# Mutating a Nanobody Against an Alcohol Dehydrogenase-like Domain

The target is the alcohol dehydrogenase-like N-terminal domain-containing protein from *Sparassis crispa*.

Target sequence, which may be one domain of the full protein: MPAQQKALIVRYKQGPFVIRAVDIPTPGFGELLVKVESSALNPVDWKMQTRGIFITEYPAVLGLDAAGIVVGFGRRVSGFAIGDRVFTEGAFDNAHATFQQYILADADITAKVCTQHAMCPCLPLR

Starting nanobody, numbered sequentially along the chain: QVQLQESGGGLVQAGGSLRLSCAASGNISARAIFGWYRQAPGKEREFVAAIRSVHGTIYADSVKGRFTISRDNAKNTVYLQMNSLKPEDTAVYYCASDDTDYWGQGTQVTVSS

Computed backbone of the complex, before any changes:
Amino acid sequence: MPAQQKALIVRYKQGPFVIRAVDIPTPGFGELLVKVESSALNPVDWKMQTRGIFITEYPAVLGLDAAGIVVGFGRRVSGFAIGDRVFTEGAFDNAHATFQQYILADADITAKVCTQHAMCPCLPLR
Amino acid sequence: QVQLQESGGGLVQAGGSLRLSCAASGNISARAIFGWYRQAPGKEREFVAAIRSVHGTIYADSVKGRFTISRDNAKNTVYLQMNSLKPEDTAVYYCASDDTDYWGQGTQVTVSS
């Protein structure tokens, strides 16, 4: 596992998005480490950047939704395995924001997704 | 455009509690983020708390552990429960949302020592 990754960050209030190297976070209790395959750009992400609202520290990583692959997990995580495809919600802090290559995800709000037509217990891939 | 109306402010002794409400009206997005800012006299408006969902909240360090933000989507209302109030919490509290550029008129909170 590399020590650093690429992230899309905002360096100062109302500043532009730029690409920078940042540390890959370590999953803690109840957390997954997810390699992001896609993330949604929601209208709120653009508004947070352009208005500088709801951001408590800079530099900031934004992004509120991600789909990806489980590549690690912390303590007390059950029901997930390395290689699982998942969808998760990001959070306001840099480690859980989704505009980066590797994110932390709260296992309690993360769902497995299916990649096939078959009837399965995971969420369909969209 | 979303409109915001704050209420619930008042005068309270240090150590006391208040619950602020922010009623949102208009065409509100299900994914809207709501939050609270405050402004004391002679100071810049500062962030207090924001909520995306039950699990998606953030707090300024100065209020963490004392204030709780919540929302009732059925009533389109956001709440700020303020416990263990301090004189430095005295300010006009404003509700904010990403769905509008408009600040409300705010609600005054005064904490006496």
């Amino acid at each position: 596992m590399p020590a650093q990754q690429k992230a899309l960050i905002v360096r100062y209030k109302q500043g532009p998005f730029v690409i920078r190297a940042v540390d890959i976070p370590t999953p803690g209790f109840g957390e997954l480490l997810v390699k992001v395959e896609s993330s949604a750009l929601n209208p709120v992400d653009w508004k947070m950047q352009t208005r500088g609202i709801f951001i408590t520290e800079y530099p900031a990583v934004l992004g509120l939704d991600a789909a990806g692959i489980v590549v690690g997990f912390g303590r007390r995580v059950s029901g997930f395995a390395i290689g699982d495809r998942v969808f998760t919600e990001g959070a306001f802090d840099n480690a859980h924001a989704t505009f980066q290559q590797y994110i932390l995800a709260d296992a309690d709000i993360t769902a497995k997704v299916c990649t096939q037509h078959a009837m399965c217990p995971c969420l369909p891939l969209r | 455009q979303v409109q915001l109306q704050e209420s619930g402010g008042g005068l309270v002794q240090a150590g006391g509690s208040l619950r602020l409400s922010c009623a949102a009206s208009g065409n509100i997005s299900a994914r809207a983020i709501f939050g609270w800012y405050r402004q004391a006299p002679g100071k810049e408006r500062e962030f207090v708390a924001a909520i995306r969902s039950v699990h998606g909240t953030i707090y300024a360090d100065s209020v963490k552990g004392r204030f709780t933000i919540s929302r009732d989507n059925a009533k389109n209302t956001v709440y700020l429960q303020m416990n263990s109030l301090k004189p430095e919490d005295t300010a006009v509290y404003y509700c904010a949302s990403d769905d509008t550029d408009y600040w409300g008129q705010g609600t005054q909170v005064t904490v006496s020592s």

No laboratory measurements lie behind what follows: the structures and the effects on binding are all computed.

## 1. T100W

Scoring T100W suggests poorer binding to the target, by a plain margin in the predictions, so the parent sequence stays as it is. T100 sits in CDR3, where its backbone hydrogen-bonds to target R51. In the model, W100 gives up that bond and rests against target I53 instead. Two neighbors also lose contact with target F54: the side chain of Y37 no longer hydrogen-bonds to its backbone, and A96 no longer packs against it. A likely reason is size, since the large indole may not fit without disturbing the residues around it.

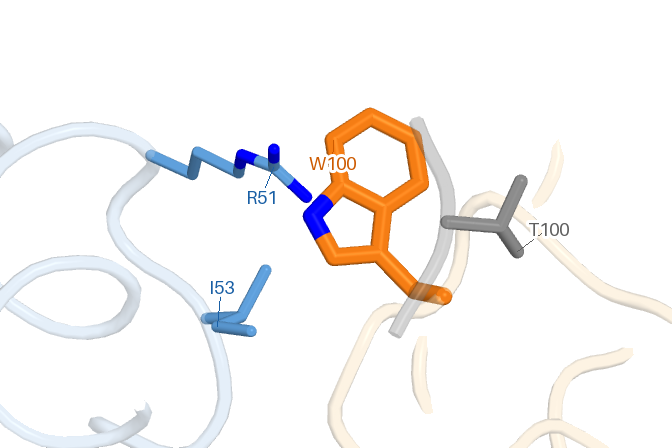
Close-up of T100W, with the old side chain in gray, the new one in orange, and target residues R51 and I53 in blue. Here and below, any dashes link polar atoms that lie close in one sampled model; the discussion ignores those that don't recur across predictions.

## 2. I33M and D98L

Basically, I33M and D98L together are predicted to push binding downward, again plainly, and neither is kept. In the parent sequence, I33 (CDR1) packs against target V44, F54 and F92. M33 keeps only F92 and adds L64. In CDR3, D98 touches V44 while its backbone hydrogen-bonds to K47 and R51. L98 gains greasy contacts with M48, I53 and F54 but loses the bond to R51. One plausible cost is the loss of a negative charge beside two basic target residues, though the pair cannot show which mutation matters more.

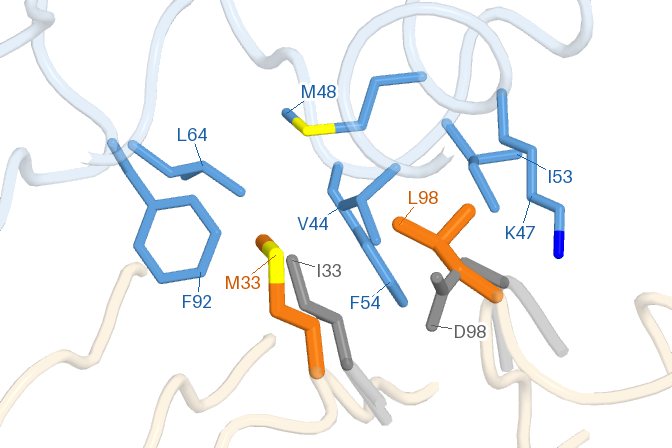
Close-up of I33M and D98L near target residues V44, K47, M48, I53, F54, L64 and F92.

## 3. F34I

When F34I is applied, predicted binding to the target should persist essentially unchanged, and the parent sequence is retained. F34 is a CDR1 residue that only grazes target F54, and I34 makes no lasting contact at all. Around it, binder R31 gains a salt bridge with target E89, while A96 loses its packing on F54. The small effect fits a side chain that contributes little directly to the interface: swapping one hydrophobic residue for another here changes little that the target can feel.

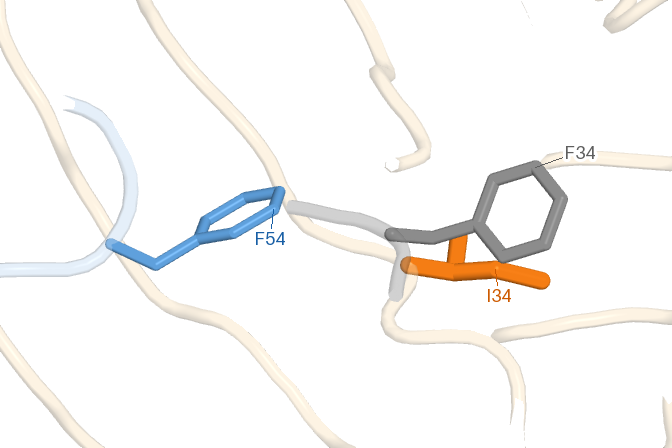
Close-up of F34I near target residue F54.

## 4. I33W and D101Y

In comparison to the parent sequence, the candidate carrying I33W and D101Y shows a large predicted loss of affinity for the target, and it is dropped. Before the change, I33 packs against target V44, F54 and F92, and D101, in CDR3, forms a salt bridge with target R51. The model gives no trustworthy placement for the new candidate, so its contacts cannot be read. W33 is much bulkier than isoleucine, and Y101 lacks the negative charge that pairs with R51. Either could hurt, and this pair cannot separate them.

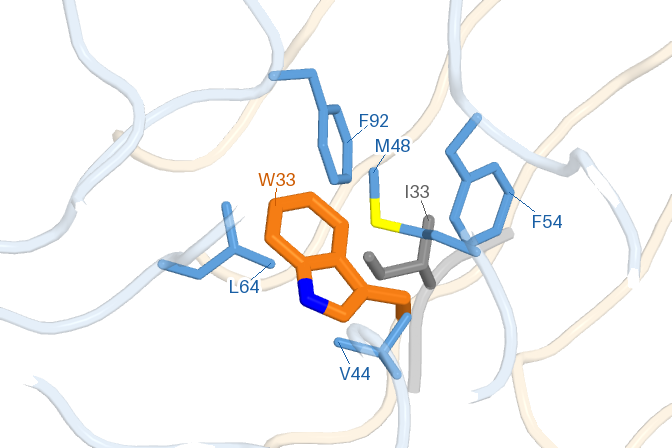
Close-up of I33W near target residues V44, M48, F54, L64 and F92.

## 5. G35E and D101N

Scoring G35E with D101N suggests much poorer binding to the target, as a prediction, and the parent sequence carries on. G35 lies in CDR1 and makes only slight contact with target F54. D101 holds the salt bridge to target R51. Once more the model cannot place the candidate reliably. E35 brings a long, charged side chain to a spot that held none, while N101 is close to aspartate in size but neutral, so it cannot form a salt bridge. Both are reasonable suspects, and the blame remains shared.

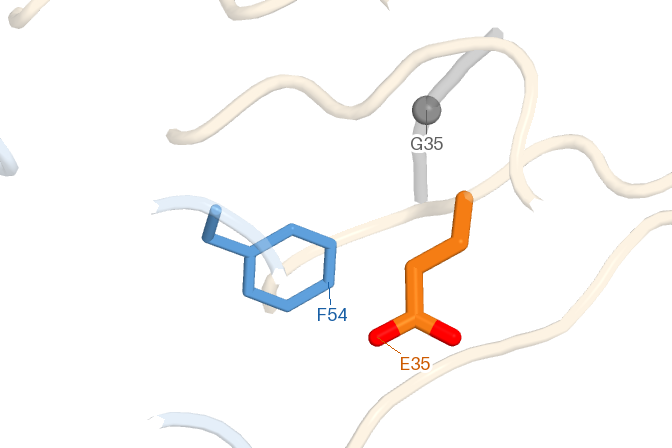
Close-up of G35E near target residue F54.

## 6. R52K

Basically, R52K pushes predicted binding nowhere, and the parent sequence keeps its arginine. R52, in CDR2, is a busy residue: its side chain hydrogen-bonds to the backbone of target L64 and G90, packs against L64, E89 and F92, and forms a salt bridge with D65. K52 retains the packing on L64 and F92 and the bond to G90, but the salt bridge is absent from its modelled contacts. That it holds its ground may reflect the positive charge, which lysine preserves in an area containing acidic D65 and E89.

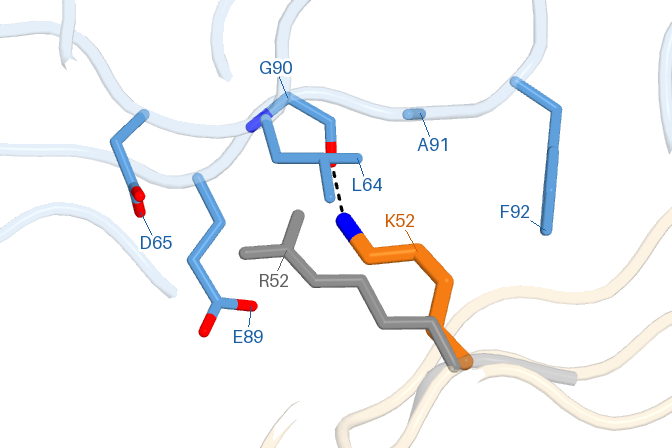
Close-up of R52K near target residues L64, D65, E89, G90, A91 and F92.

## 7. A50K

When A50K is applied, binding to the target should weaken greatly according to the prediction, so the mutation is not adopted. A50 is a small CDR2 residue that packs against the aromatic ring of target F54. With K50 in its place, the model offers no dependable arrangement of the complex. This mutation is tested alone, so the predicted loss belongs to it. The probable reason is that a long, charged side chain suits neither the space nor the hydrophobic surroundings that alanine occupies.

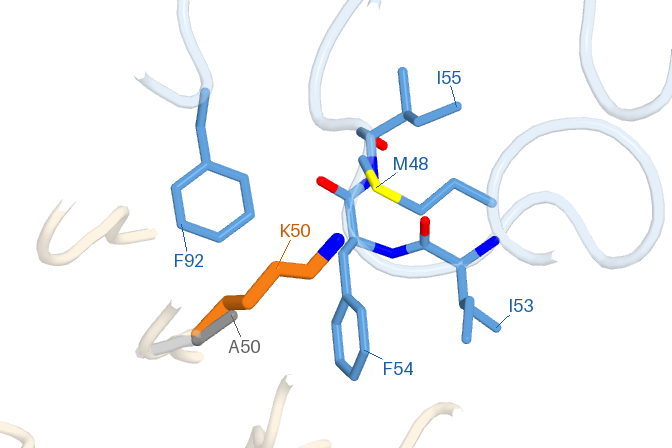
Close-up of A50K, laid onto the earlier design's pose, near target residues M48, I53, F54, I55 and F92.

## 8. R31Y and R52L

In comparison to the parent sequence, the candidate with R31Y and R52L shows a large predicted loss of affinity, and both arginines stay. R31 (CDR1) hydrogen-bonds to target N42 and forms a salt bridge with D65, which R52 (CDR2) also engages. Y31 merely brushes V44. L52 still packs against L64 and F92 but loses every polar contact. Together the mutations remove two positive charges facing acidic D65, a likely source of the damage. R52K keeps its charge and is predicted to hold steady, which fits this reading without proving it.

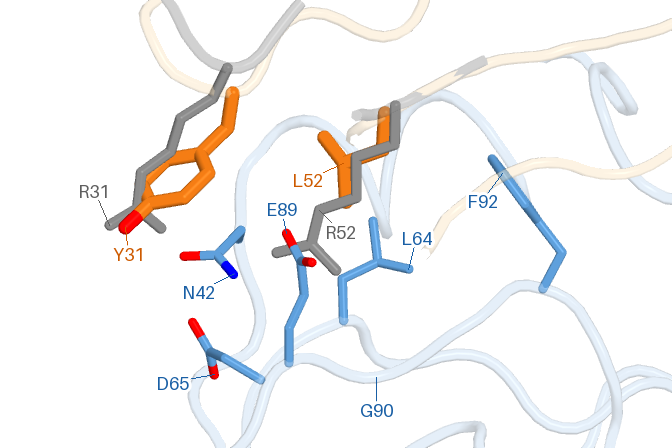
Close-up of R31Y and R52L near target residues N42, L64, D65, E89, G90 and F92.

## 9. I33V and D98E

Scoring I33V with D98E suggests better binding to the target, a plain predicted gain, and both mutations enter the parent sequence. V33 touches the same three target residues as I33: V44, F54 and F92. E98 still packs against V44, and its backbone still bonds to K47, but no longer to R51. R52 also loses its packing on E89. The contact list therefore does not explain the gain. What can be said is that both changes are conservative: 33 stays hydrophobic and 98 stays acidic. Their separate contributions are unknown.

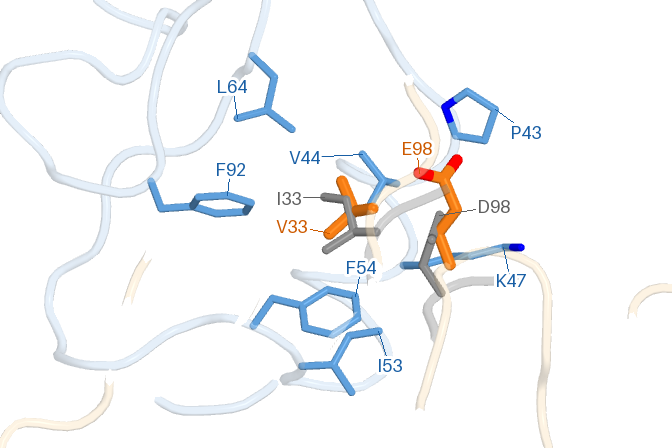
Close-up of I33V and D98E near target residues P43, V44, K47, I53, F54, L64 and F92.

## 10. I58V

Basically, I58V is predicted to push binding nowhere, and the parent sequence, now with V33 and E98, is unchanged. I58 sits in CDR2 and packs against target T56 and F92. V58, one carbon shorter, keeps F92 but loses T56. The hydrophobic character that suits F92 survives, which may be why the lost contact appears to cost so little.

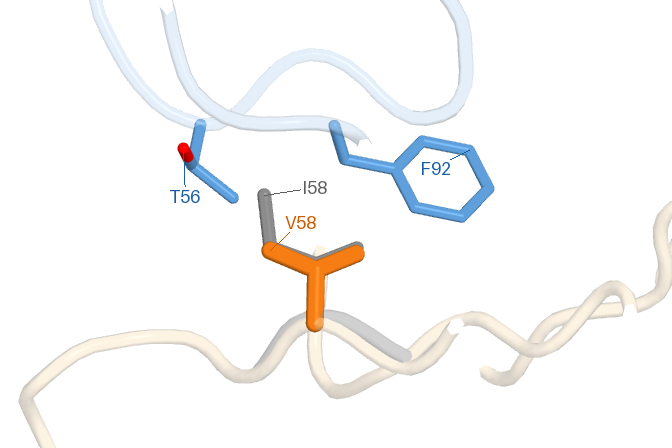
Close-up of I58V near target residues T56 and F92.

## 11. G56W and A96F

When G56W and A96F are applied, binding to the target should weaken, plainly but not drastically, in the predictions; neither is kept. G56, in CDR2, only skims target F92. W56 gains a great deal on paper: side-chain hydrogen bonds to the backbone of E89 and G90, and packing against E89, G90, A91, H96 and I109. In CDR3, F96 keeps A96's contact with F54 and adds I53. More contacts thus accompany a worse prediction. Fitting two large aromatic side chains may carry costs that contacts do not show, and the pair leaves their shares unresolved.

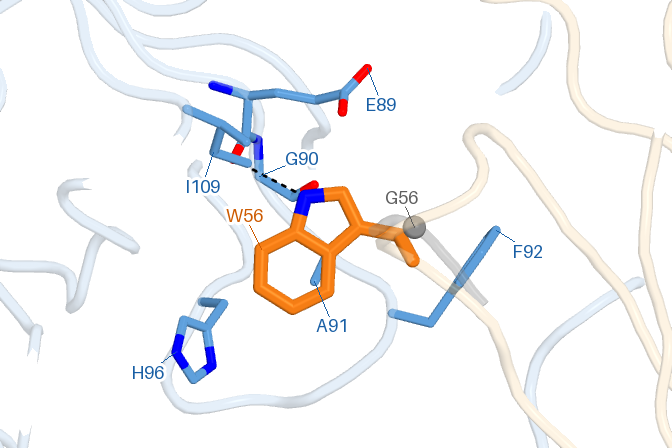
Close-up of G56W near target residues E89, G90, A91, F92, H96 and I109.

## 12. I51P

In comparison to the parent sequence, the candidate carrying I51P shows a large predicted loss of affinity for the target, and isoleucine remains. I51 belongs to CDR2 but has only a marginal contact with target F92, so lost contact alone is a weak explanation. The model finds no reliable placement for the P51 candidate. Proline restricts the backbone and lacks the usual backbone N–H, so it may disturb the loop that presents neighboring residues such as A50 and R52.

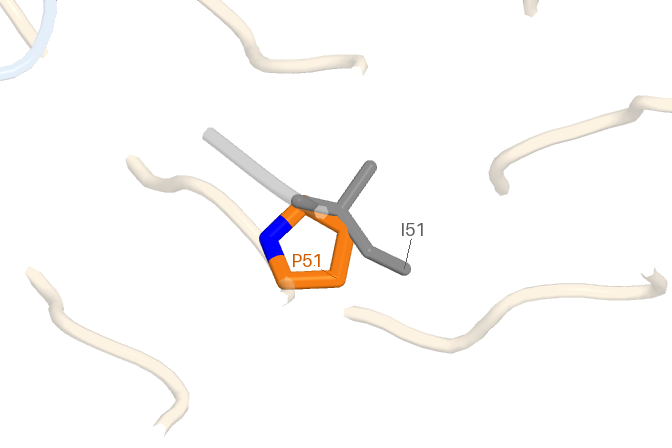
Close-up of I51P, where no target residue is close enough to be drawn.

## 13. V33S and E98D

Scoring V33S with E98D suggests far poorer binding to the target, as predicted, and the parent sequence keeps V33 and E98. V33 packs against target V44, F54 and F92; E98 packs against V44 and bonds to K47 through its backbone. The new candidate has no credible modelled pose. S33 is small and polar, a poor match for hydrophobic neighbors. D98 restores the starting residue, which worked tolerably beside I33, so suspicion leans toward serine, but neither mutation is tested alone.

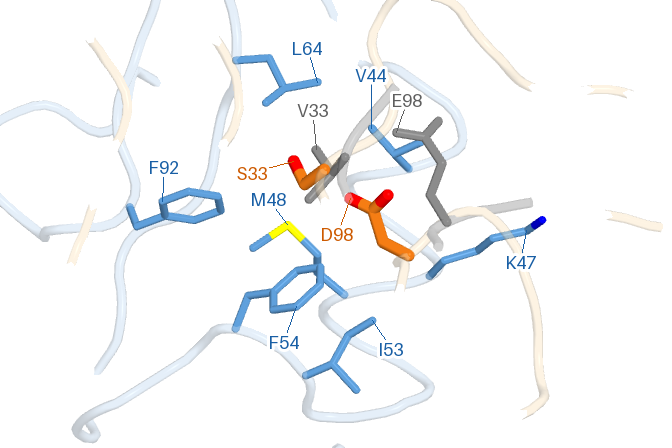
Close-up of V33S and E98D near target residues V44, K47, M48, I53, F54, L64 and F92.

## 14. D99Q

Basically, D99Q is predicted to push binding neither up nor down, and D99 stays in the parent sequence. This CDR3 residue makes slight contact with target K47, and Q99 does much the same. Nearby, the side chain of E98 gains a hydrogen bond to the backbone of target V44. Losing a negative charge near a lysine might be expected to hurt, but with so little contact to begin with, the effect may simply be small.

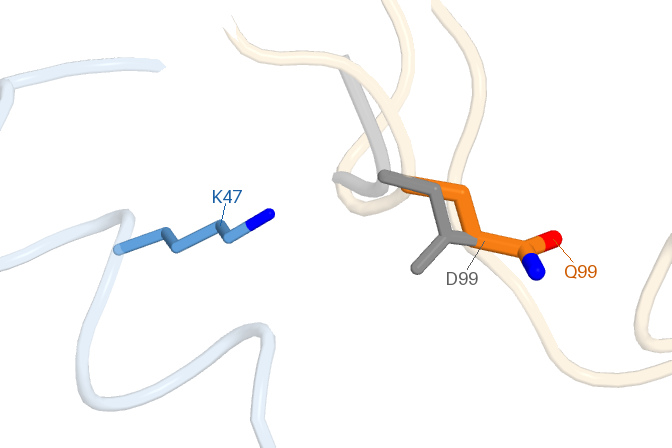
Close-up of D99Q near target residue K47.

## 15. G56A

When G56A is applied, binding to the target should strengthen, a plain predicted gain, and the mutation joins the parent sequence. G56 has no side chain and barely reaches target F92. A56 adds a single methyl group, which now packs against that aromatic ring. The small hydrophobic contact is a plausible reason for the improvement, and since the mutation stands alone, the predicted gain is its own. W56 made far more contacts here, but in a candidate predicted to be worse, alongside A96F.

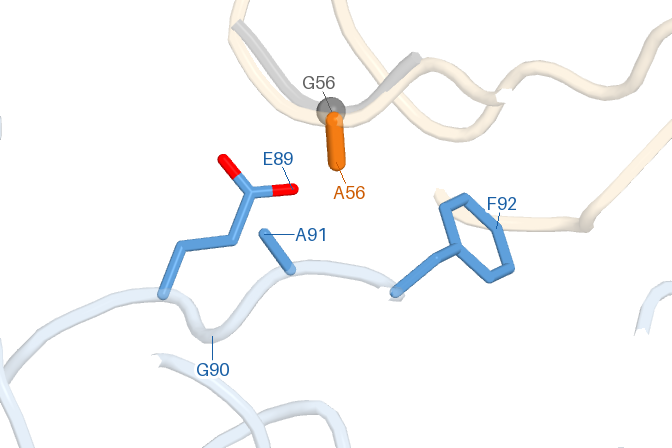
Close-up of G56A near target residues E89, G90, A91 and F92.

## 16. T57I and I58V

In comparison to the parent sequence, the candidate with T57I and I58V shows no real change in predicted affinity, and neither mutation is adopted. T57, in CDR2, makes faint contact with target F92, and so does I57. V58 packs against T56 and F92 just as I58 does. With the contacts preserved, a flat result is unsurprising. It also agrees with the earlier I58V candidate, although two opposing small effects could be hidden in a pair.

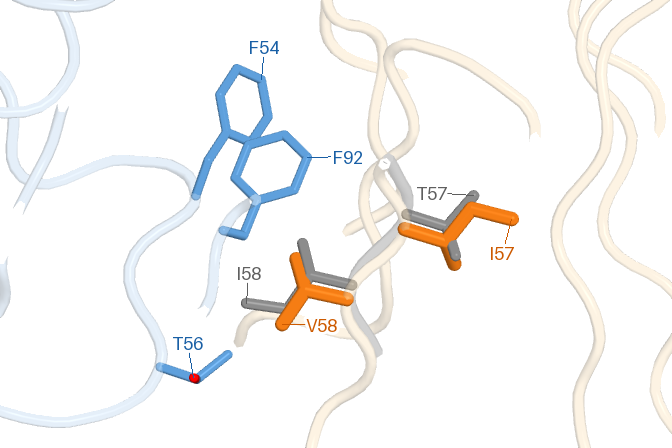
Close-up of T57I and I58V near target residues F54, T56 and F92.

## 17. D99Q, in the newer parent

Scoring D99Q again, now beside A56, suggests essentially unchanged binding to the target in the predictions, and D99 is kept. This time the modelled D99 forms a salt bridge with target K47, and Q99, being neutral, loses it without finding a steady contact. E98 again gains a side-chain hydrogen bond to the backbone of V44, which may offset part of the loss. An exposed salt bridge often contributes modestly, and that would fit both D99Q results.

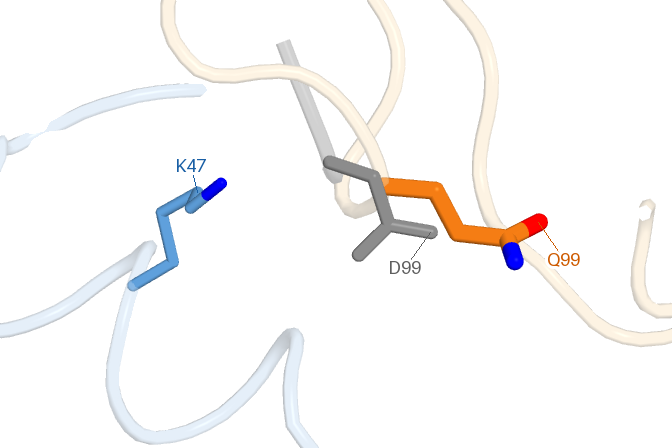
Close-up of D99Q in the newer parent, near target residue K47.

## The final design

The best candidate carries I33V, D98E and G56A, and its predicted binding is far better than that of the starting nanobody. Its modelled interface is only moderately confident.

Final sequence: QVQLQESGGGLVQAGGSLRLSCAASGNISARAVFGWYRQAPGKEREFVAAIRSVHATIYADSVKGRFTISRDNAKNTVYLQMNSLKPEDTAVYYCASEDTDYWGQGTQVTVSS

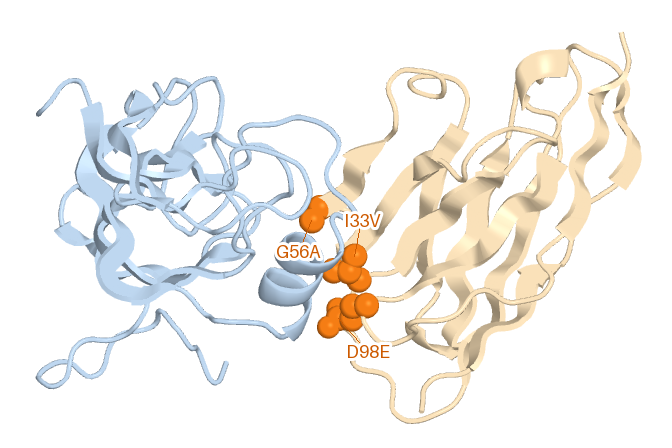
The whole final complex, with the target in pale blue, the binder in pale orange, and the side chains that differ from the start as orange spheres.

## What this target wants from a binder

The predictions favor a hydrophobic center flanked by charges. Around target V44, F54, T56 and F92, binder positions 33, 50, 56 and 58 want compact, nonpolar side chains. Valine at 33 appears in the best design, and alanine at 56 earns its place alone. At 58, isoleucine and valine look interchangeable. Lysine at 50 is strongly disfavored; tryptophan or serine at 33 appears only in badly predicted pairs, so the warning there is softer.

Near acidic D65 and E89, position 52 favors a positive charge: arginine and lysine score alike, while leucine fails in company with R31Y. Near basic K47 and R51, the predictions favor an acid at 98 and aspartate at 101, though every replacement of D101 is tested with a partner. The charge at 99 seems optional.

Finally, avoid proline at 51 and tryptophan at 100, and do not judge a mutation by its contact count alone. The G56W and A96F pair gains many contacts and is still predicted to bind less well, whereas one methyl group at 56 is predicted to help.